# Fitting a nanobody to a glutathione S-transferase domain

How does a binder hold a surface made largely of loops? This site, on a glutathione S-transferase domain-containing protein from Coriobacteriales, mixes serines, acidic side chains and exposed backbone with a few hydrophobic residues. A partner must cover the greasy parts while making up for the hydrogen bonds that polar groups lose when water is displaced.

Target sequence: MTLYYLPTCPHCHRVINWIEAHGLTNRFNFVDASSDSSAQEALFQASSEGSVPCLVTPEGRAIVGDTPIIEYLETQNA

Starting nanobody: QVQLVESGGGLVQVGGSLRLSCVVSGSIFDESIMGWYRQAPGKRREMVADIFPDGNTKYAGSVKGRFTISRDNAKKTSYLQMNNVKPEDTGVYYCRLWYYRMYWGQGTQVTVSS

Here is the predicted structure of the unmutated complex.
Amino acid sequence: MTLYYLPTCPHCHRVINWIEAHGLTNRFNFVDASSDSSAQEALFQASSEGSVPCLVTPEGRAIVGDTPIIEYLETQNA
Amino acid sequence: QVQLVESGGGLVQVGGSLRLSCVVSGSIFDESIMGWYRQAPGKRREMVADIFPDGNTKYAGSVKGRFTISRDNAKKTSYLQMNNVKPEDTGVYYCRLWYYRMYWGQGTQVTVSS
């Protein structure tokens, strides 16, 4: 799974901290959406407003926001 | 509510200079990535420059060395200094604030005449 984030975004840090606390770090590709124009474009294609955090599932579904992402992950790992 | 107001666009001769300004209302400016994007007729909106809260900058290759992005947190303002402009720099320039999502200004037209 791919998680788009910004280093400046507290909601992104909440998701990343949750993933690390649950020992799931190796299951994610973490992409700093601000790192280059290609990363920004990929986020914009997945999220219409460039919203972060944004999780893209293997099926290509985009889940935006810290709470919806954590809820999704809880259903996958519960 | 976050609002972005651009100014400074207009007509400029090839090789000339122009300075764009973007004043931001709202409390999140200091923590946000500020940027400038542009859209030429018939093309997609493209990144021009970003400036991070710590002052680090990134530029599109086509403008590197000619354009300079800056910010003044006290004035809640982002600037784009455009030097040695070329015809391909013609387009609508958008200020962008990026925190939880992107917020966009209305755009200001820059036209480079030969």

All structures and binding effects here come from computation, not measurement. Numbering runs sequentially along each chain and follows no antibody convention. Each trial makes replacements in the incumbent, the best design so far, and is judged against it.

## I33→V and M102→F

In the computational model, do I33→V and M102→F tighten or loosen the complex? They tighten it greatly, and this variant becomes the incumbent.

In CDR1, I33 rests against target L6, whereas V33 meets target S34 and Q40. In CDR3, F102 keeps methionine's contacts with target F44 and G50 and its backbone hydrogen bond to E49, adding packing against L43 and E49.

The pose also shifts. Binder Y37 and R45 settle against target F44, and binder F52 reaches target S35. Binder P53 leaves target T8, while binder Y37 and K58 lose hydrogen bonds to target Q40 and the S34 backbone, respectively. Better coverage of the hydrophobic helix patch may explain the gain, but neither replacement can be credited alone.

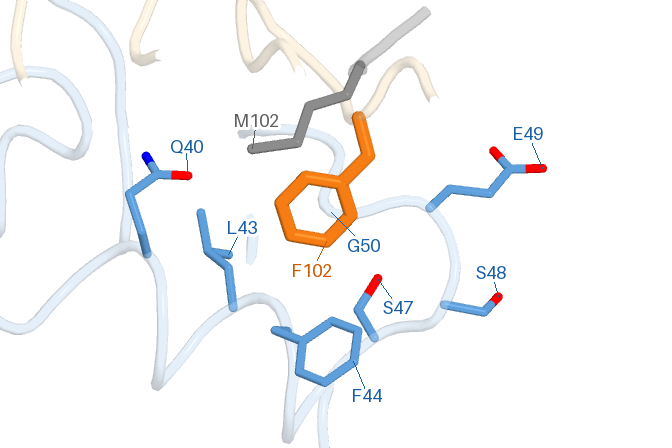
M102→F is shown with the old side chain gray, the new one orange and target residues, including L43, F44, E49 and G50, blue. In every panel, a dashed line is a polar contact in that particular model; some don't hold up in repeat predictions, and the text doesn't count them.

## Y100→N and R101→Q

Would Y100→N and R101→Q strengthen the binder's grip? No, the predicted grip is far weaker.

In the incumbent's CDR3, Y100 lies against target L6 and C9, hydrogen-bonds to T8 and pairs backbones with V52. Binder R101 touches target S51. The variant has no reliable pose. Lost packing or lost charge could be responsible, and this trial cannot separate them.

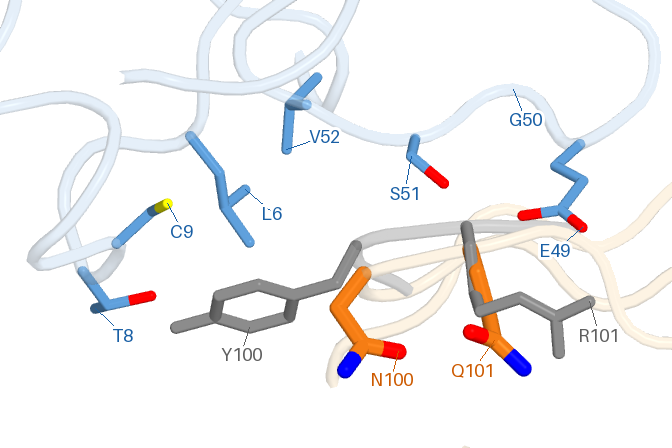
Y100→N and R101→Q are overlaid on the earlier pose near target L6, T8, C9, E49 and S51.

## P53→Y and R96→G

Would you expect P53→Y and R96→G to help this binder engage the target? No, they are predicted to hinder it severely.

P53 in CDR2 only grazes target S34, while R96 in CDR3 hydrogen-bonds to target Q40. Glycine cannot supply that side-chain bond, and both replacements could make their loops more flexible. With no dependable placement for the variant, either may be at fault.

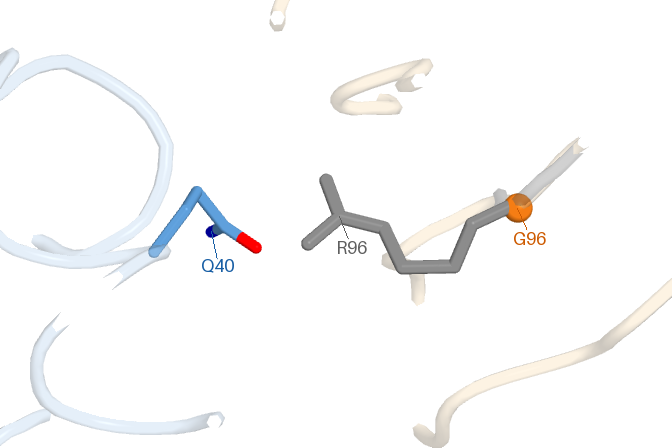
R96→G is overlaid on the earlier pose beside target Q40.

## Y100→W

Is Y100→W harmful or helpful? Very harmful, according to the prediction.

Tryptophan remains aromatic, but it is bulkier and arranges its polar group differently. It may fit poorly where tyrosine meets target L6, T8 and C9, although the modelled complex is too uncertain to show a particular clash.

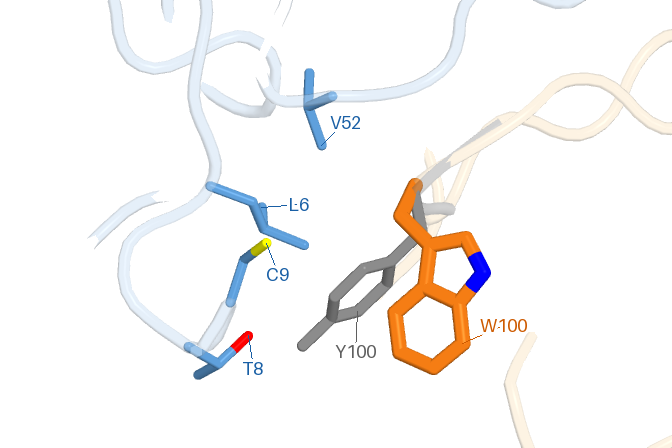
Y100→W is overlaid on the earlier pose among target L6, T8, C9 and V52.

## F52→V

Is predicted binding worse or better with F52→V? Much worse.

The CDR2 ring of F52 spreads across the target loop from S34 to S37 and reaches Q40. A short, branched valine probably cannot cover that stretch, and no convincing pose emerges. Even polar residues offer surface for a flat ring to lie on.

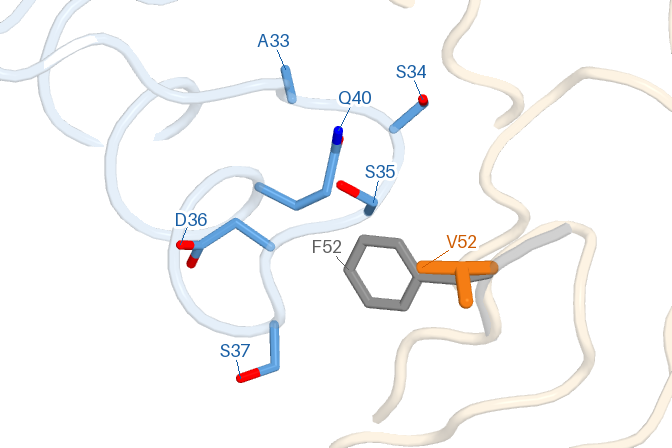
F52→V is overlaid on the earlier pose along target A33 to S37 and Q40.

## R96→Y

Does R96→Y tighten or loosen the modelled complex? It loosens it greatly.

Binder R96 donates a hydrogen bond to target Q40 from the end of a long, flexible side chain. Tyrosine can also donate, but its rigid, uncharged ring may not suit that geometry. The variant's pose is unresolved, yet this single replacement shows that position 96 matters on its own.

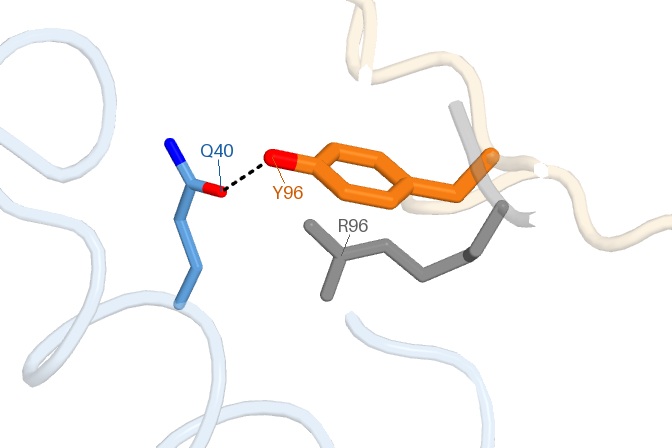
R96→Y is shown beside target Q40.

## Y100→F

Would Y100→F strengthen the binder's hold? No, it sharply weakens the computed hold.

Phenylalanine keeps the ring that meets target L6 and C9 but lacks the hydroxyl for bonding to T8, and the variant cannot be placed reliably. One inference is that a rigid ring suits this spot only when a polar tip anchors it.

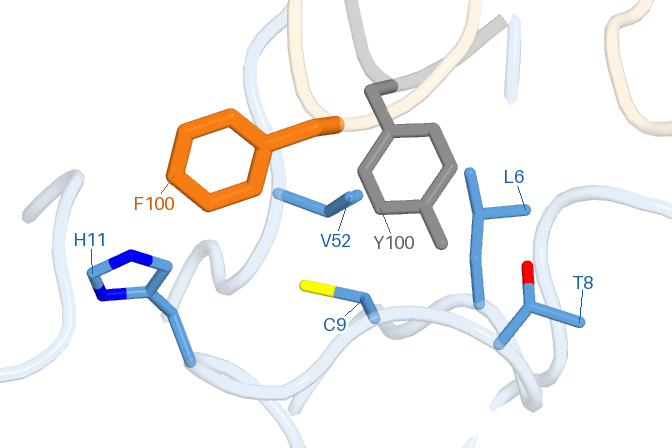
Y100→F is shown among target L6, T8, C9, H11 and V52.

## Y99→Q

Would you expect Y99→Q to help engagement? No, it is expected to hinder it badly.

Y99 in CDR3 leans on target L6. Glutamine is smaller and more polar, so it plausibly makes a poorer partner for leucine, though there is no trustworthy pose to confirm this.

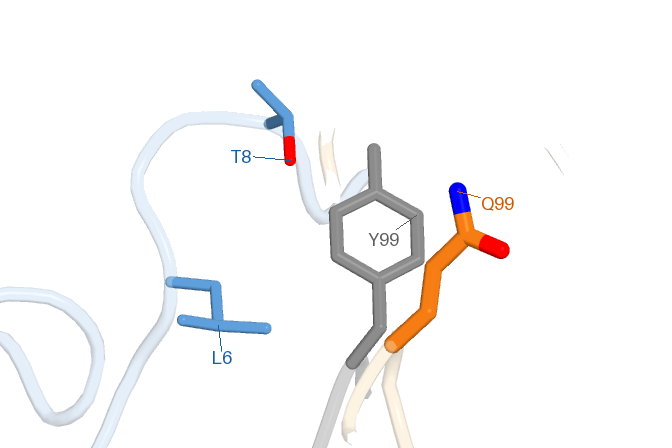
Y99→Q is shown near target L6 and T8.

## D50→K

Is D50→K harmful or helpful? Strongly harmful, in the model.

D50 in CDR2 merely brushes target Q40, so its direct contact hardly explains why the variant lacks a settled pose. Lysine reverses the charge and adds length, which may crowd the interface or disturb neighbouring binder residues, despite the acidic target E41 nearby.

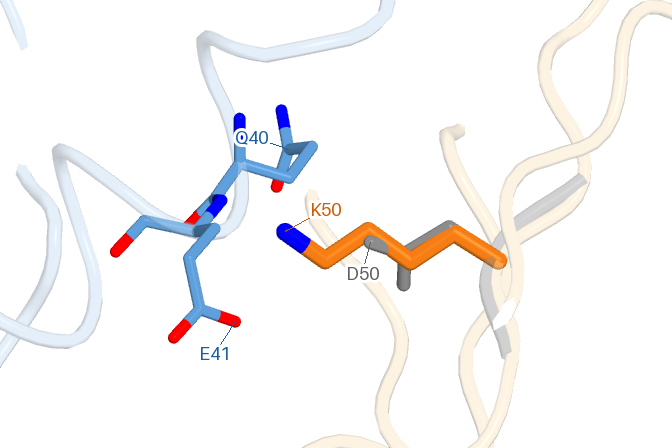
D50→K is overlaid on the earlier pose near target Q40 and E41.

## Y99→F

Is modelled binding worse or better with Y99→F? Far worse.

Phenylalanine should be able to reproduce tyrosine's packing against target L6, yet the binder finds no clear placement. The hydroxyl apparently matters, but the incumbent's contacts do not explain why.

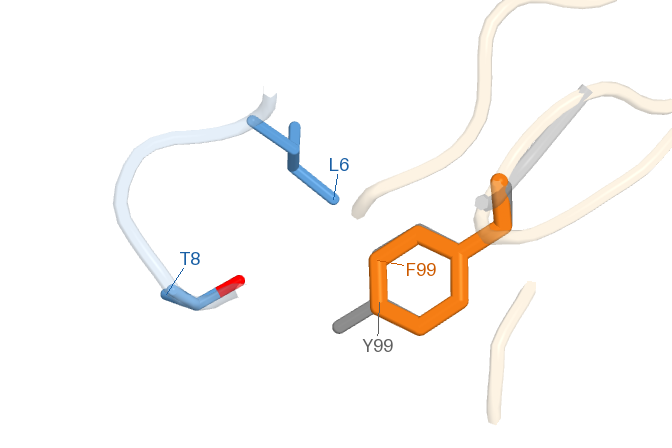
Y99→F is overlaid on the earlier pose near target L6 and T8.

## P53→R

In the computational model, does P53→R tighten or loosen the complex? It tightens it, and R53 joins the incumbent.

Proline only skims target S34, and arginine makes no persistent target contact in this model, so the contacts leave the gain unexplained. A freer CDR2 backbone or general attraction to an acidic target might contribute.

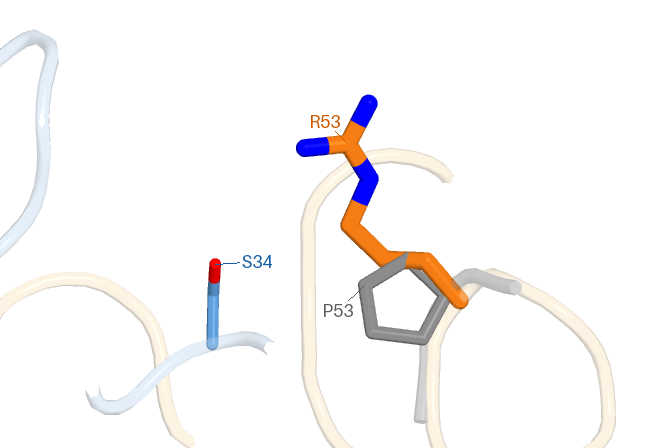
P53→R is shown beside target S34.

## D50→Q and Y99→I

Would D50→Q and Y99→I strengthen the grip? No, they are predicted to weaken it greatly.

Binder Q50 sits more fully against target Q40 than aspartate does. However, I99 scarcely reaches target L6, and binder Y100 loses its hydrogen bond to the backbone of target T8. Damage around position 99 would agree with the earlier replacements there, but Q50 may share the blame.

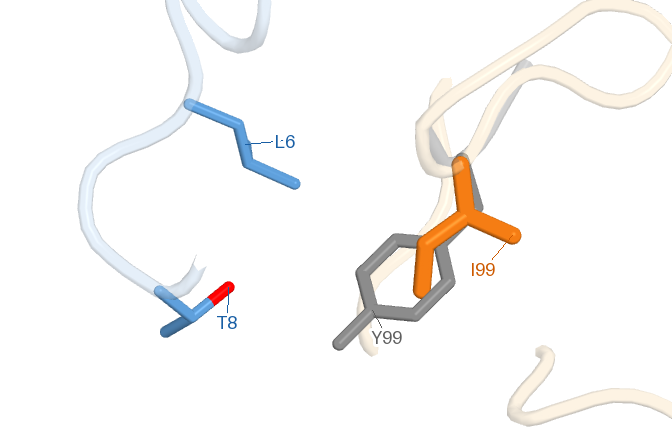
Y99→I is shown near target L6 and T8.

## Y100→M

Would you expect Y100→M to help the binder engage? Yes, it is predicted to help, and M100 is carried forward.

Methionine gives up tyrosine's hydrogen bonds to target T8 but preserves the packing against L6 and C9 and the backbone pairing with V52. Binder Y99 now hydrogen-bonds to target T8, and binder D50 rests against target Q40.

A hydroxyl at position 100 is therefore dispensable. A flexible chain may fit where phenylalanine and tryptophan cannot, letting its neighbour take over the polar role. Those rings were tested before R53 was present, however, so the comparison is imperfect.

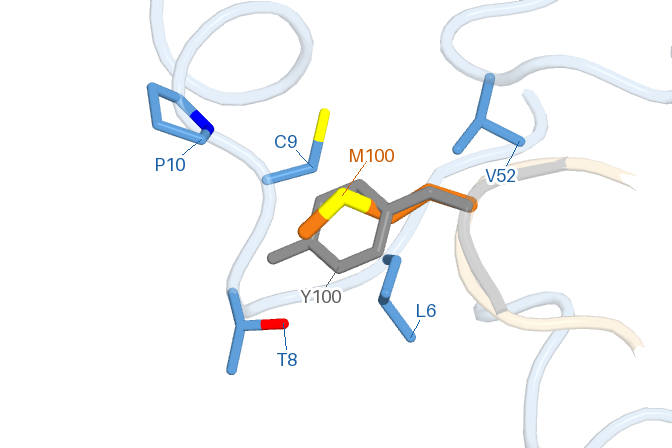
Y100→M is shown among target L6, T8, C9, P10 and V52.

## W98→Q and R101→K

Are W98→Q and R101→K harmful or helpful? Very harmful, the prediction suggests.

W98 in CDR3 nestles among target L6, A33, S34, Q40, L43 and V52 and hydrogen-bonds to the G50 backbone. The incumbent's R101 forms a salt bridge with target E49 and touches S51. Lysine keeps the charge, whereas glutamine gives up much of tryptophan's surface. That makes W98→Q the likelier cause, but the pair yields no reliable pose and isolates neither.

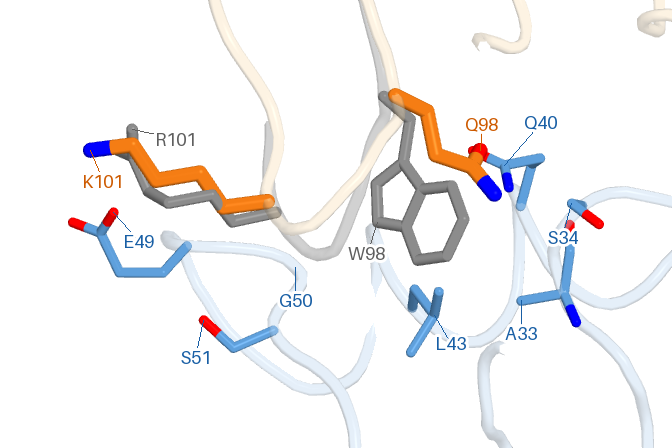
W98→Q and R101→K are overlaid on the earlier pose near target Q40, L43, E49, G50 and S51.

## D50→E and F52→T

Is computed binding worse or better with D50→E and F52→T? Much worse.

Binder E50 still meets target Q40, but T52 retains only target S35 and S37, losing S34, D36 and Q40. Binder R96 gains packing against target Q40, while binder R45 leaves target F44. Reduced loop coverage is a plausible cause, consistent with F52→V, although E50 may contribute.

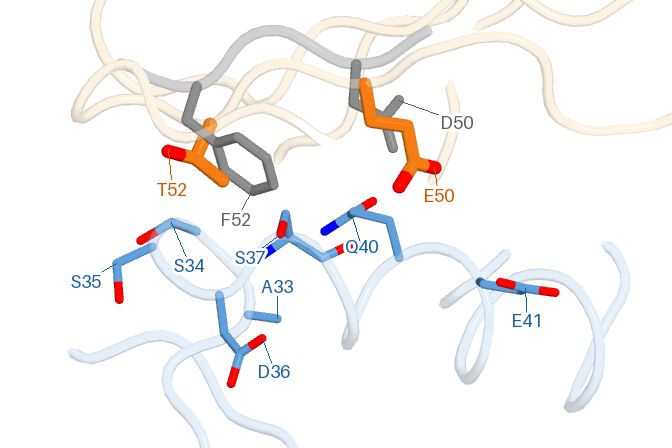
F52→T and D50→E are shown along target A33 to S37, Q40 and E41.

## F102→Y

Does F102→Y tighten or loosen the modelled complex? It loosens it greatly.

Tyrosine adds a hydrogen bond to the backbone of target F44 and a contact with S48, but loses L43. Binder D50 also stops packing against target Q40. Accommodating the hydroxyl may draw the ring away from its hydrophobic seat, at a cost the new bond does not repay.

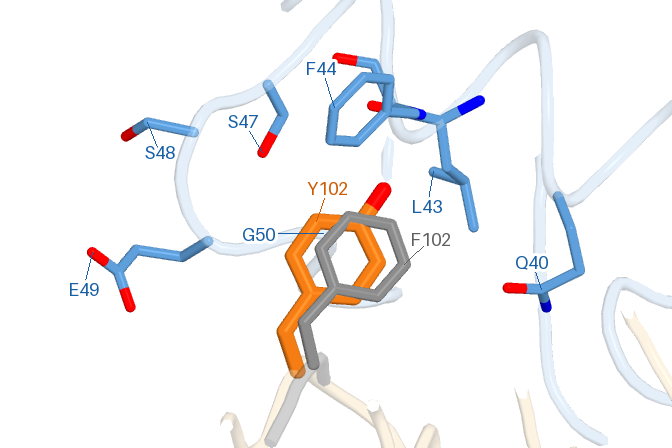
F102→Y is shown among target L43, F44, S48, E49 and G50.

## W98→H

Would W98→H strengthen the binder's grip? No, the expected grip is far weaker.

Histidine has a ring NH that could in principle bond to the backbone of target G50, as tryptophan does. Its smaller ring probably cannot fill the space between target L6, A33, L43 and V52, and the variant's placement is uncertain.

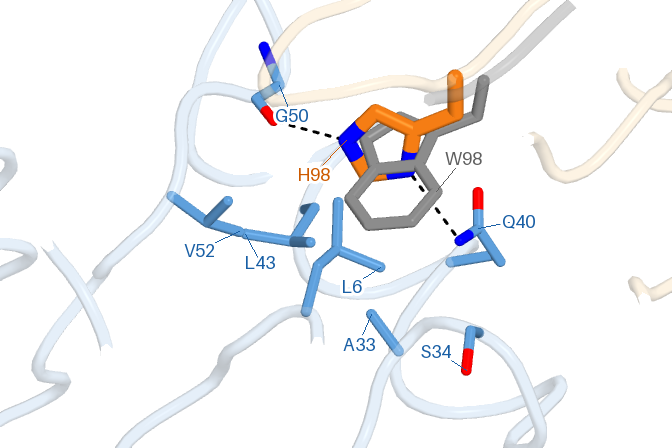
W98→H is shown among target L6, A33, L43, G50 and V52.

## R53→N

Would you expect R53→N to help engagement? No, it is predicted to hinder it, so R53 stays.

In the current incumbent, R53 does hydrogen-bond to target S34. Asparagine makes only glancing contact there, and binder K58 loses its packing against target S37. Arginine's reach or charge may account for the difference.

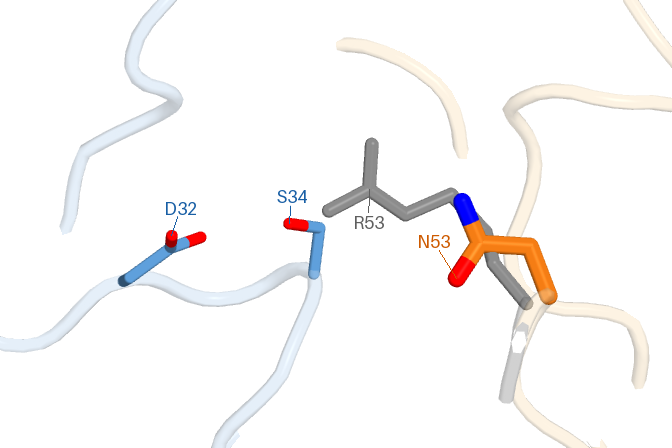
R53→N is shown near target D32 and S34.

## What this target wants from a binder

The best design carries I33→V, P53→R, Y100→M and M102→F. Its predicted binding is far better than the starting nanobody's, and its interface is modelled with confidence.

Final sequence: QVQLVESGGGLVQVGGSLRLSCVVSGSIFDESVMGWYRQAPGKRREMVADIFRDGNTKYAGSVKGRFTISRDNAKKTSYLQMNNVKPEDTGVYYCRLWYMRFYWGQGTQVTVSS

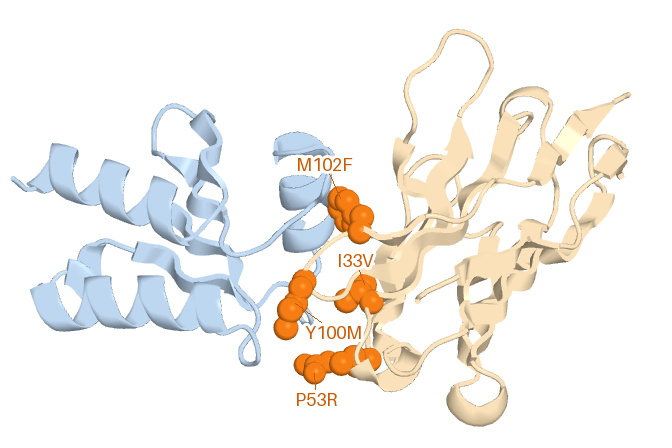
The whole final complex is shown with the target pale blue, the binder pale orange and side chains that differ from the start as orange spheres.

The predictions favor an interface carried by aromatic binder residues. W98 fills the space between the target's loops and helix, F52 covers the serine-rich loop, and F102 covers target L43 and F44. Framework residues Y37, R45 and W104 also gather around target F44, while the backbones of binder positions 100 and 102 pair with target V52 and E49.

Near target L6, T8 and C9, they favor tyrosine at binder position 99 beside a flexible methionine at 100. Arginines at 53 and 96 supply hydrogen bonds to target S34 and Q40. Keeping binder D50 against target Q40, and binder R101 paired with target E49, is also consistent with the predictions, although R101, like V33, is never tested alone.

The predictions disfavor smaller side chains at binder positions 52 and 98, lysine at 50, tyrosine at 96 and tryptophan at 100. They also caution against treating phenylalanine and tyrosine as interchangeable: removing the ring hydroxyl at 99 or 100, or adding one at 102, greatly weakens modelled binding.